Engineer: The target is an XRE family transcriptional regulator from Sphingobacterium, possibly a single domain of it: MNEKHDKKTDINLKKLEDALKNIKARFQSNEIKHMKEIATPSFYVNGLYKAMSMGYNTFITRFEHPEELTLKDILKLADISNTDADLIFKIAIENAKKEHEKYDISHLTEK

The starting binder is a nanobody, numbered sequentially along its chain: QVQLVESGGGLVQPGRSLRLSCAASGYTFGFGYMAWYRQAPGKQRELVASIISGDLISYADSVKGRFTISRDNGKNTVYLQMNSLKPEDTAVYYCNVGLKDYWGQGTQVTVSS

A model of the two together, with the target as the first chain:
């Protein structure tokens, strides 16, 4: 018997829809400056990580460290929020560039 | 231009089945939000079923176990299979994509004995 599947869904659909619309609005208004802002309680994290097909820890980690987001992750966020993917890519790339600039390779190069 | 065209509605007897289709143009489903809503005379439009990311499916309590939402991205189409229809399912059924941004014209479903 394959009885191990939990059929209960704890997602509040109304809260998820509102969070996704808010995400779209915030990207369109250029109010999001770092992807980690999406991984906060104001955006219904419990619904979002499930909608992204991620575990909670993976969701938090990737949005706090946007250089870990895959292209497919960003396209999925764009799809579920009906947001122009270019707006999301712009922020994620800016975050990743700032983190990459911290990478110290001076011990590998002279001067 | 986003256009949504519903089809498959009609008059049926209680206990019968109907399959609604919603074909989209100008909108790529991908992992996007798709839903079916219905509106009975004198009532507010209500969510019947939704599918997000291809995997996250939700149903109104009144239709669970009887209705099934599905999608075919190759045909850019979302479906609602309605089994064991009851008179209280009588309504205009609307396709919705893009989190309420885009709506079809609606298709009438009438369940009458």
């Amino acid at each position: 018997m394959n009885e191990k599947h939990d059929k209960k869904t704890d997602i509040n659909l109304k809260k998820l829809e509102d969070a996704l619309k808010n995400i779209k609005a915030r990207f369109q208004s250029n109010e999001i400056k770092h992807m980690k802002e999406i991984a906060t309680p104001s955006f219904y994290v419990n619904g979002l990580y499930k909608a992204m097909s991620m575990g909670y820890n993976t969701f938090i980690t990737r949005f706090e460290h946007p250089e870990e987001l895959t292209l497919k992750d960003i396209l999925k966020l764009a799809d579920i929020s009906n947001t122009d993917a270019d707006l999301i890519f712009k922020i994620a790339i800016e975050n990743a560039k700032k983190e990459h600039e911290k990478y110290d390779i001076s011990h590998l190069t002279e001067k | 231009q986003v256009q949504l065209v519903e089809s498959g509605g009609g008059l049926v007897q209680p206990g019968r089945s109907l399959r609604l289709s919603c074909a989209a143009s100008g909108y790529t489903f991908g992992f996007g939000y798709m839903a079916w809503y219905r509106q009975a005379p004198g009532k507010q439009r209500e969510l019947v079923a939704s599918i997000i990311s291809g995997d996250l499916i939700s149903y109104a309590d009144s239709v669970k176990g009887r209705f099934t939402i599905s999608r075919d991205n190759g045909k850019n189409t979302v479906y609602l299979q309605m089994n064991s229809l009851k008179p209280e399912d009588t309504a205009v059924y609307y396709c919705n994509v893009g989190l309420k941004d885009y709506w079809g014209q609606g298709t009438q479903v009438t369940v009458s004995s």

Analyst: Every structure and binding effect here is computed, not measured.

Engineer: What is the expected effect of glycine in place of the binder's Phe31, Ser53 and Tyr102?

Analyst: Expected to diminish binding, with no reliable pose. In the starting design, our reference, Phe31 rests against target Lys76 and Asp79, Ser53 hydrogen-bonds to the target's Ala51 backbone, and Tyr102 grazes target Asn82. Glycine removes those side chains and may loosen the loops.

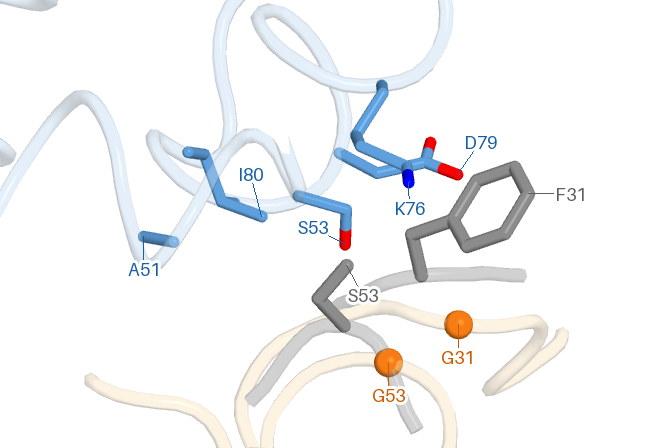
Glycines at binder 31 and 53, overlaid on the earlier pose near target Ala51, Lys76 and Asp79, with old side chains gray, new ones orange and target residues blue. In every panel, a dashed line is a polar contact in that particular model; the text counts only contacts that most of the models share.

Engineer: Arginine in place of Tyr33, tryptophan in place of Ile52 and asparagine in place of Tyr102: gain, loss or wash?

Analyst: A large predicted loss, without a dependable pose. Tyr33 hydrogen-bonds to target Glu17, which arginine could in principle pair with. But Ile52 fits against target Leu16 and Ile80, where tryptophan may be too bulky.

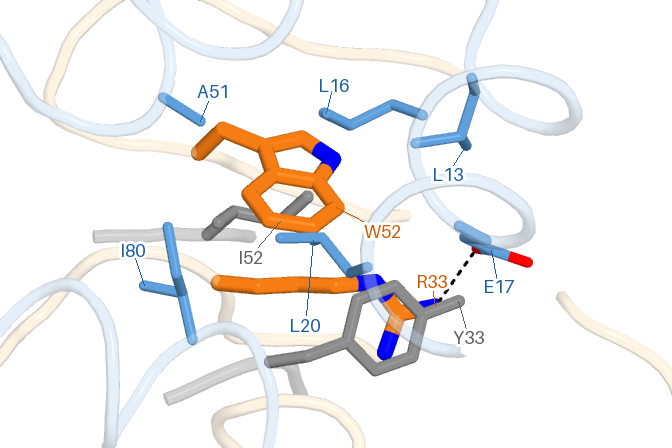
Binder Arg33 and Trp52 with target Leu16, Glu17 and Ile80.

Engineer: Is predicted binding gained or reduced with phenylalanine in place of Tyr27, tryptophan in place of Phe29 and valine in place of Asp101?

Analyst: Reduced, by prediction, and the pose is uncertain. The old aromatics only skim the target, whereas Asp101 forms salt bridges with target Lys21 and Lys24 and a hydrogen bond with Asn82. Valine's side chain can do neither, a plausible cause.

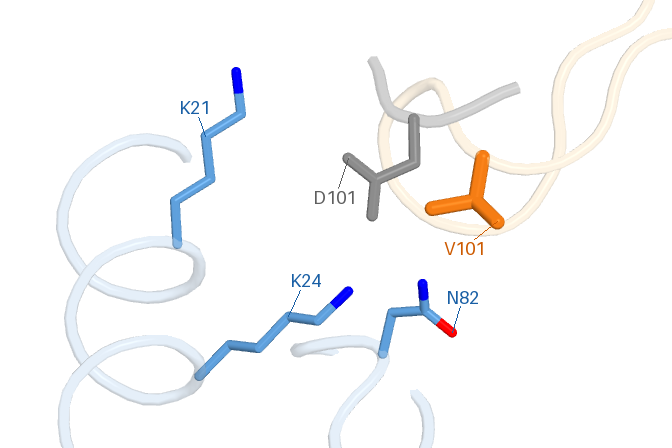
Binder Val101 with target Lys21, Lys24 and Asn82.

Engineer: Is complex formation favoured or disfavoured by tryptophan in place of Tyr33 and lysine in place of Gly98?

Analyst: Favoured in the model, so this candidate becomes the reference. Trp33, in CDR1, gives up tyrosine's hydrogen bond but spreads across the target's helical Leu13, Leu16, Glu17 and Leu20. In CDR3, where glycine hardly reached the target, Lys98 forms a salt bridge with Glu17. The pair probably buries the leucines while giving the acid a partner. The pose shifts, moving binder Ile52 from target Leu16 and Ile80 to Ala51.

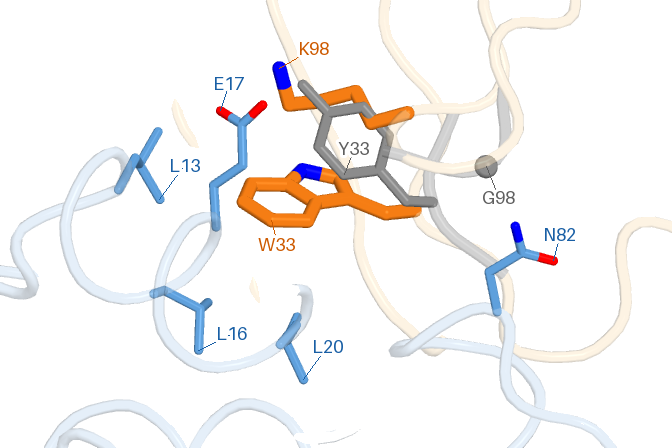
Binder Trp33 and Lys98 with target Leu13, Leu16, Glu17 and Leu20.

Engineer: Would tryptophan in place of Phe31, isoleucine in place of Leu56 and serine in place of Lys100 raise or lower predicted binding?

Analyst: Raise it, most likely, and all three carry into the new reference. Trp31 keeps phenylalanine's contacts with target Lys72, Lys76 and Asp79, reaches Leu75, and hydrogen-bonds to Asp79 through its backbone. A broad ring suits leucine and the greasy stems of lysines. Ile56 retains target Ile11 and Ala51 but leaves Thr9 and Lys50, while Ser100 forfeits a salt bridge to Asp79 and a hydrogen bond to Asn82. The pose shifts again, returning binder Ile52 to target Ile80, so the credit can't be assigned.

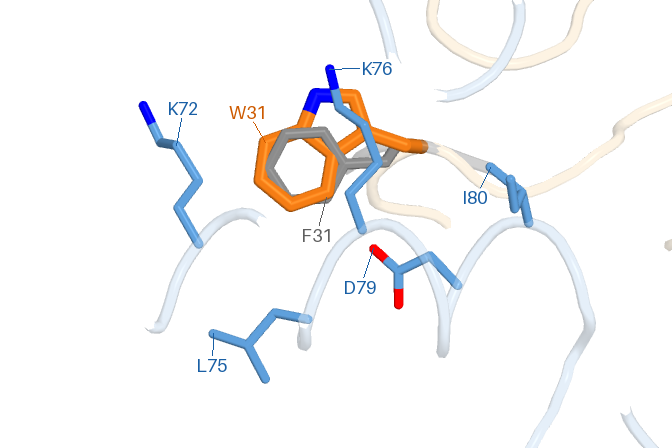
Binder Trp31 with target Lys72, Leu75, Lys76 and Asp79.

Engineer: Would isoleucine in place of Ser50 and glutamate in place of Asp55 help or hurt the interaction?

Analyst: Hurt it badly, the model suggests. Neither old residue has a lasting contact; now Ile50 meets target Leu13 and Glu55 hydrogen-bonds to the target's Ser53. However, the binder shifts, pulling its Ile52 off target Ile80 and its Ile56 off Ile11. The new contacts apparently don't repay that lost hydrophobic packing.

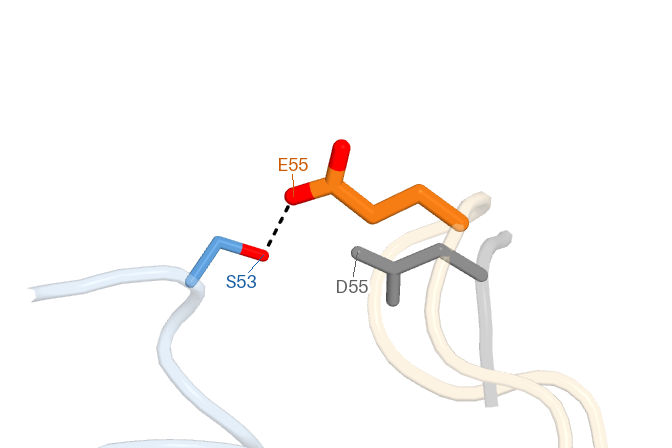
Binder Glu55 with target Ser53.

Engineer: What should we expect from tyrosine in place of both Lys98 and Ser100?

Analyst: Much weaker predicted binding, and no trustworthy pose. Ser100 only brushes target Asn82, but Lys98 supplies the salt bridge to Glu17, which a neutral ring can't reproduce.

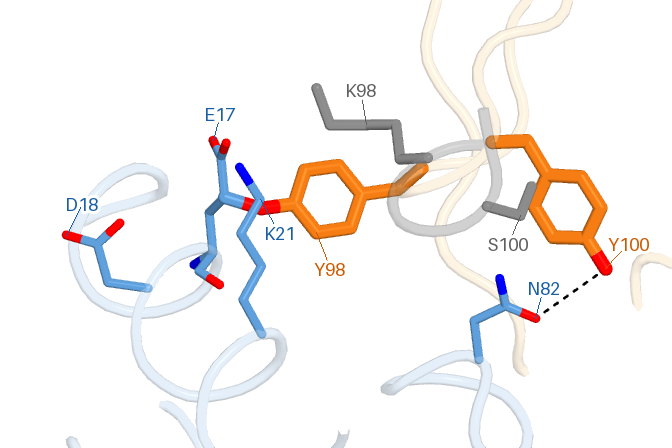
Binder Tyr98 and Tyr100 with target Glu17, Lys21 and Asn82.

Engineer: Gain, loss or wash for arginine in place of Ser50, lysine in place of Ser53 and aspartate in place of Leu99?

Analyst: A heavy computed loss, with the pose unresolved. Leu99 nestles against target Leu20, Lys21 and Ser81, where aspartate would probably pay a price for shedding water. Lysine may also disrupt binder Ser53's hydrogen bond to the target backbone.

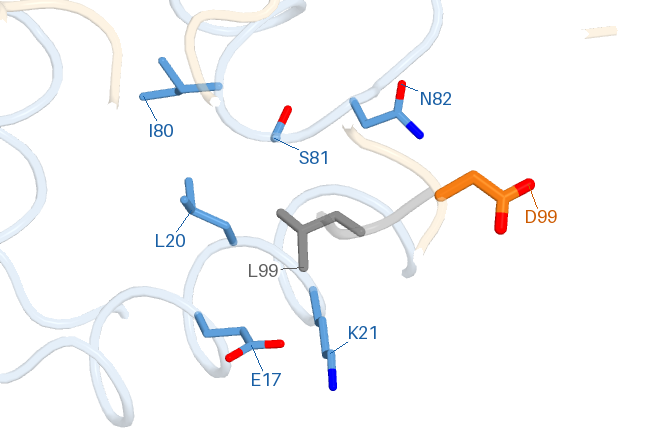
Binder Asp99, overlaid on the earlier pose, with target Leu20, Lys21 and Ser81.

Engineer: Is predicted binding gained or reduced with leucine in place of Trp33 and tryptophan in place of Ile52?

Analyst: Sharply reduced in the model, leaving no convincing pose. Leucine likely covers less of the target's Leu13, Leu16 and Leu20 than Trp33 does. Tryptophan at 52, beside target Ile80, has now appeared in two poorer candidates, which hints at crowding, though it never comes alone.

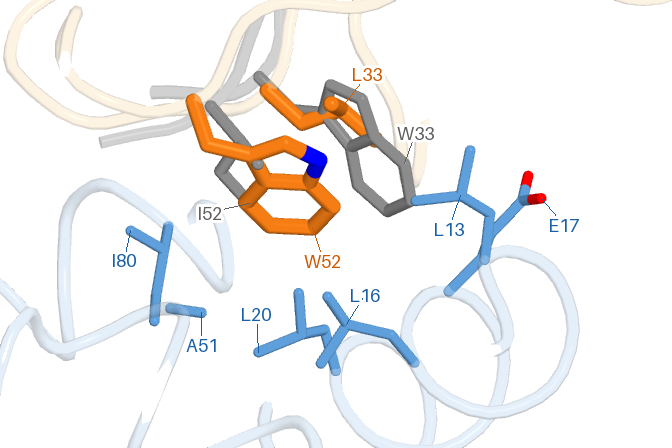
Binder Leu33 and Trp52 with target Leu13, Leu16, Leu20 and Ile80.

Engineer: Do leucine in place of Phe29, phenylalanine in place of Lys98 and glycine in place of Ser100 favour or disfavour the complex?

Analyst: They strongly disfavour it in the prediction, and no clear pose emerges. Phe29 and Ser100 make only glancing contacts, so the likeliest cause is again losing the charge opposite target Glu17.

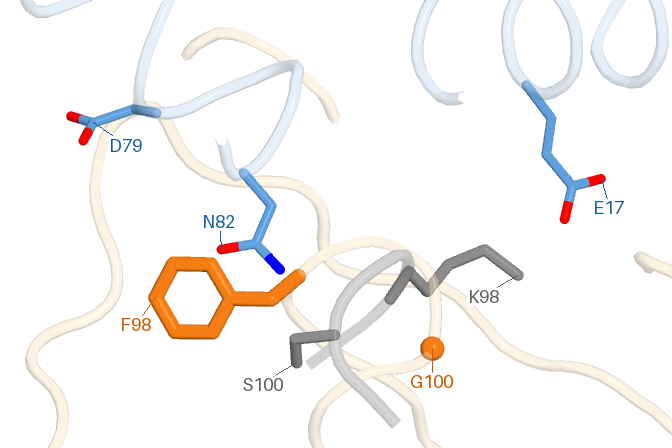
Binder Phe98 and Gly100 with target Glu17, Asp79 and Asn82.

Engineer: Relative to the reference, would proline in place of Gly32, tyrosine in place of Ser53 and lysine in place of Ser58 raise or lower computed binding?

Analyst: Lower it greatly, most likely; the model can't place this candidate reliably. Gly32 lies near target Asp79 and Ile80, and proline could distort the loop between the binder's Trp31 and Trp33. Tyrosine may not fit where serine bonds to the target's Ala51 backbone. Ser58 only grazes target Leu13.

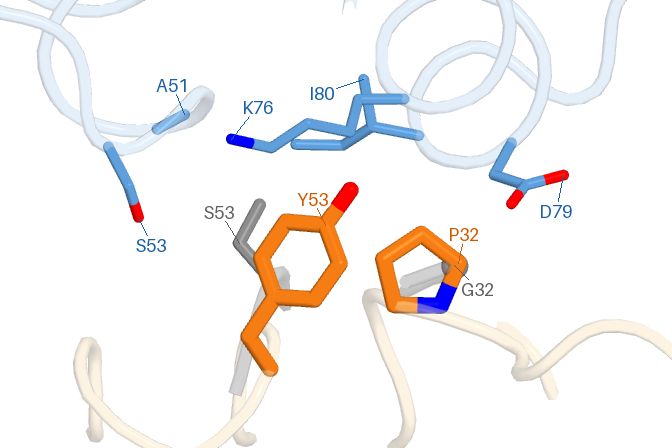
Binder Pro32 and Tyr53 with target Ala51, Asp79 and Ile80.

Engineer: Would phenylalanine in place of Trp31 and glycine in place of Lys98 help or hurt?

Analyst: Hurt considerably, by prediction, with no settled pose. Both restore starting residues, shrinking the ring that reaches target Leu75 and removing the salt bridge to Glu17. Either could be responsible.

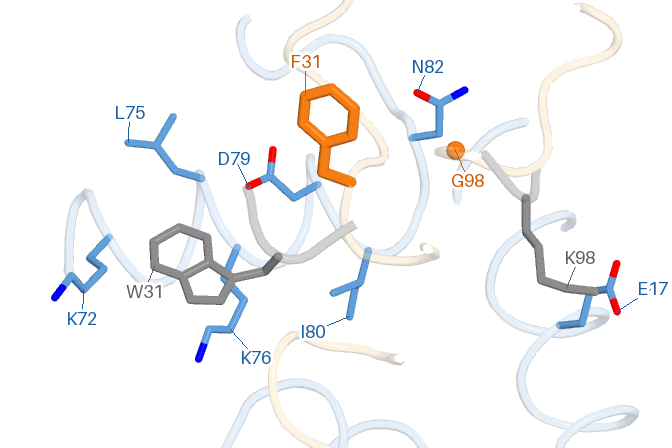
Binder Phe31 and Gly98, overlaid on the earlier pose, with target Glu17, Leu75 and Lys76.

Engineer: What is the expected effect of histidine in place of Lys98 and lysine in place of Leu99?

Analyst: Expected to diminish binding greatly, and the pose is unreliable. Histidine is shorter and mostly neutral, a poor substitute opposite target Glu17. Lys99 would bring a positive charge toward target Leu20 and Lys21, so moving the lysine along one position doesn't seem to preserve its role.

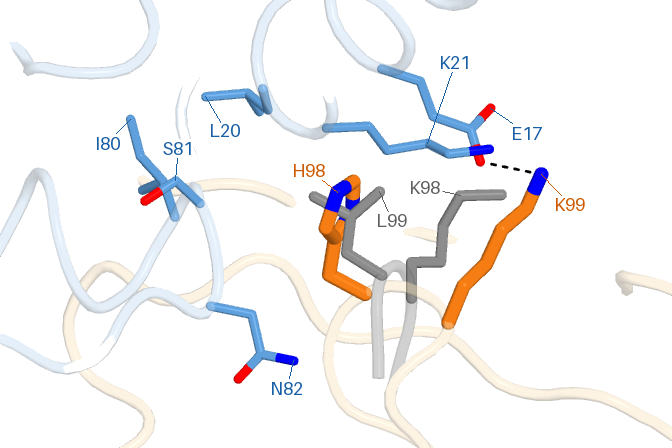
Binder His98 and Lys99 with target Glu17, Leu20 and Lys21.

Engineer: Glutamate in place of Gly54 and phenylalanine in place of Leu99: gain, loss or wash?

Analyst: A predicted gain, making this candidate the reference. Where glycine had no stable contact, Glu54 in CDR2 forms a salt bridge with target Lys76 and a hydrogen bond with the target's Ser53. Phe99 keeps leucine's packing against target Leu20, Lys21 and Ser81 and its backbone hydrogen bonds to Lys24 and Asn82, while extending the packing to Glu17 and Asn82. Charge pairing and broader coverage may both contribute.

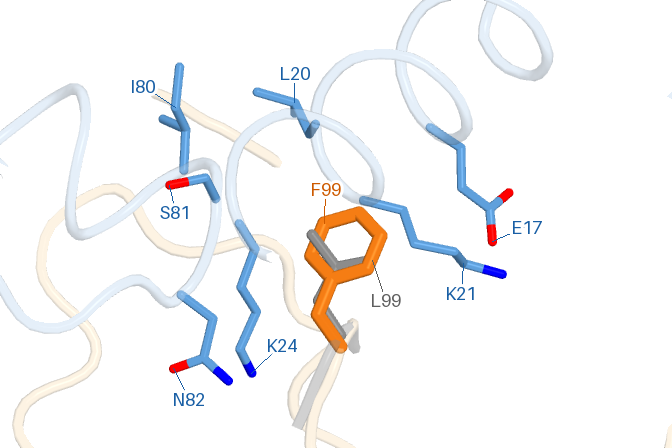
Binder Phe99 with target Glu17, Leu20, Lys21, Ser81 and Asn82.

Engineer: Is modelled binding gained or reduced with phenylalanine in place of Trp31 and glycine in place of Glu54?

Analyst: Greatly reduced, in the model. Phe31 keeps target Lys76 and the backbone hydrogen bond to Asp79, but loses packing against Lys72, Leu75 and Asp79. Gly54 gives up both the salt bridge and the hydrogen bond. Together they appear to loosen the hold around target Lys76.

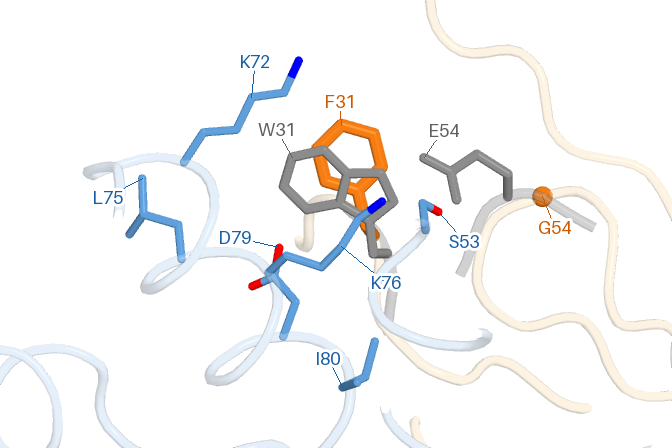
Binder Phe31 and Gly54 with target Ser53, Lys72, Leu75 and Lys76.

Engineer: Is the complex favoured or disfavoured by lysine in place of Ile57 and histidine in place of Ser58?

Analyst: Strongly disfavoured, by computation. His58 packs against target Leu13 more fully than serine, while Lys57 loses a faint contact with target Asp6. Elsewhere, binder Ile52 leaves target Ile80, and binder Ser53 loses its hydrogen bond and packing with target Ala51. That disturbance of CDR2 probably outweighs the added contact.

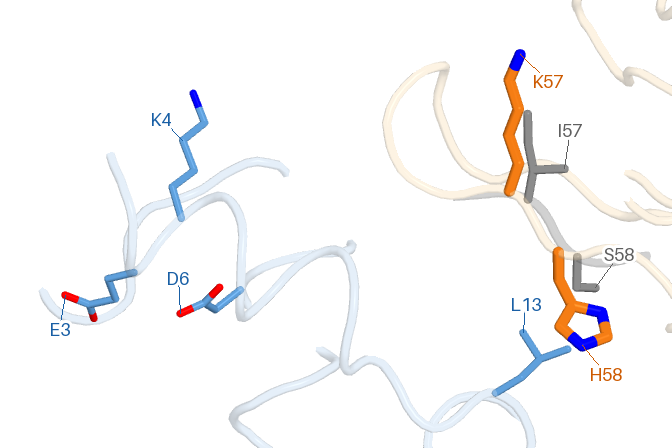
Binder Lys57 and His58 with target Asp6 and Leu13.

Engineer: Would valine in place of Ile52, isoleucine in place of Asp55 and glycine in place of Ile57 raise or lower predicted binding?

Analyst: Lower it, most likely. Val52 still meets target Ile80, position 55 still has no lasting partner, and Gly57 trades a light touch on target Asp6 for one on Leu13. Binder Trp31 loses target Leu75, but the contacts at the substituted positions don't explain the decline.

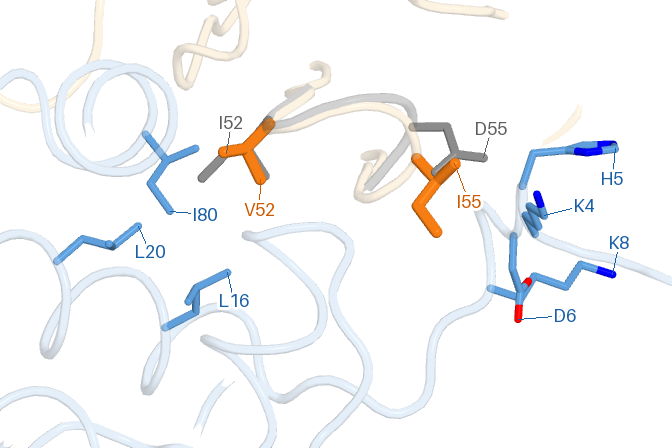
Binder Val52 and Ile55 with target Asp6, Leu16 and Ile80.

Engineer: Which design comes out best overall?

Analyst: The current reference, carrying Trp31, Trp33, Glu54, Ile56, Lys98, Phe99 and Ser100. It is predicted to bind far better than the start, with a confidently modelled interface: QVQLVESGGGLVQPGRSLRLSCAASGYTFGWGWMAWYRQAPGKQRELVASIISEDIISYADSVKGRFTISRDNGKNTVYLQMNSLKPEDTAVYYCNVKFSDYWGQGTQVTVSS

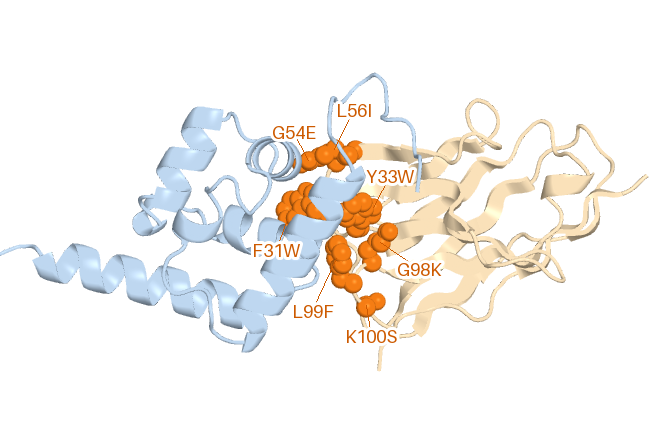
The whole final complex, with the target pale blue, the binder pale orange and side chains that differ from the start as orange spheres.

Engineer: So what does this target want from a binder?

Analyst: The predictions favour broad aromatics against its helices: Trp31 over target Lys72, Leu75, Lys76 and Asp79, Trp33 over Leu13, Leu16 and Leu20, and Phe99 against Leu20, Lys21 and Ser81. Beside them they favour complementary charges, Lys98 for target Glu17 and Glu54 for target Lys76. CDR2 adds a close fit, with aliphatic Ile52 against target Ile80, Ile56 against Ile11 and Ala51, and a small hydrogen-bonding Ser53 at the Ala51 backbone.

The predictions argue against shrinking the tryptophans, removing the charge at 98, putting a charge at 99, enlarging 52 or 53, and adding contacts that dislodge CDR2's existing packing. Since the substitutions always come in groups, each preference for a single position remains an inference.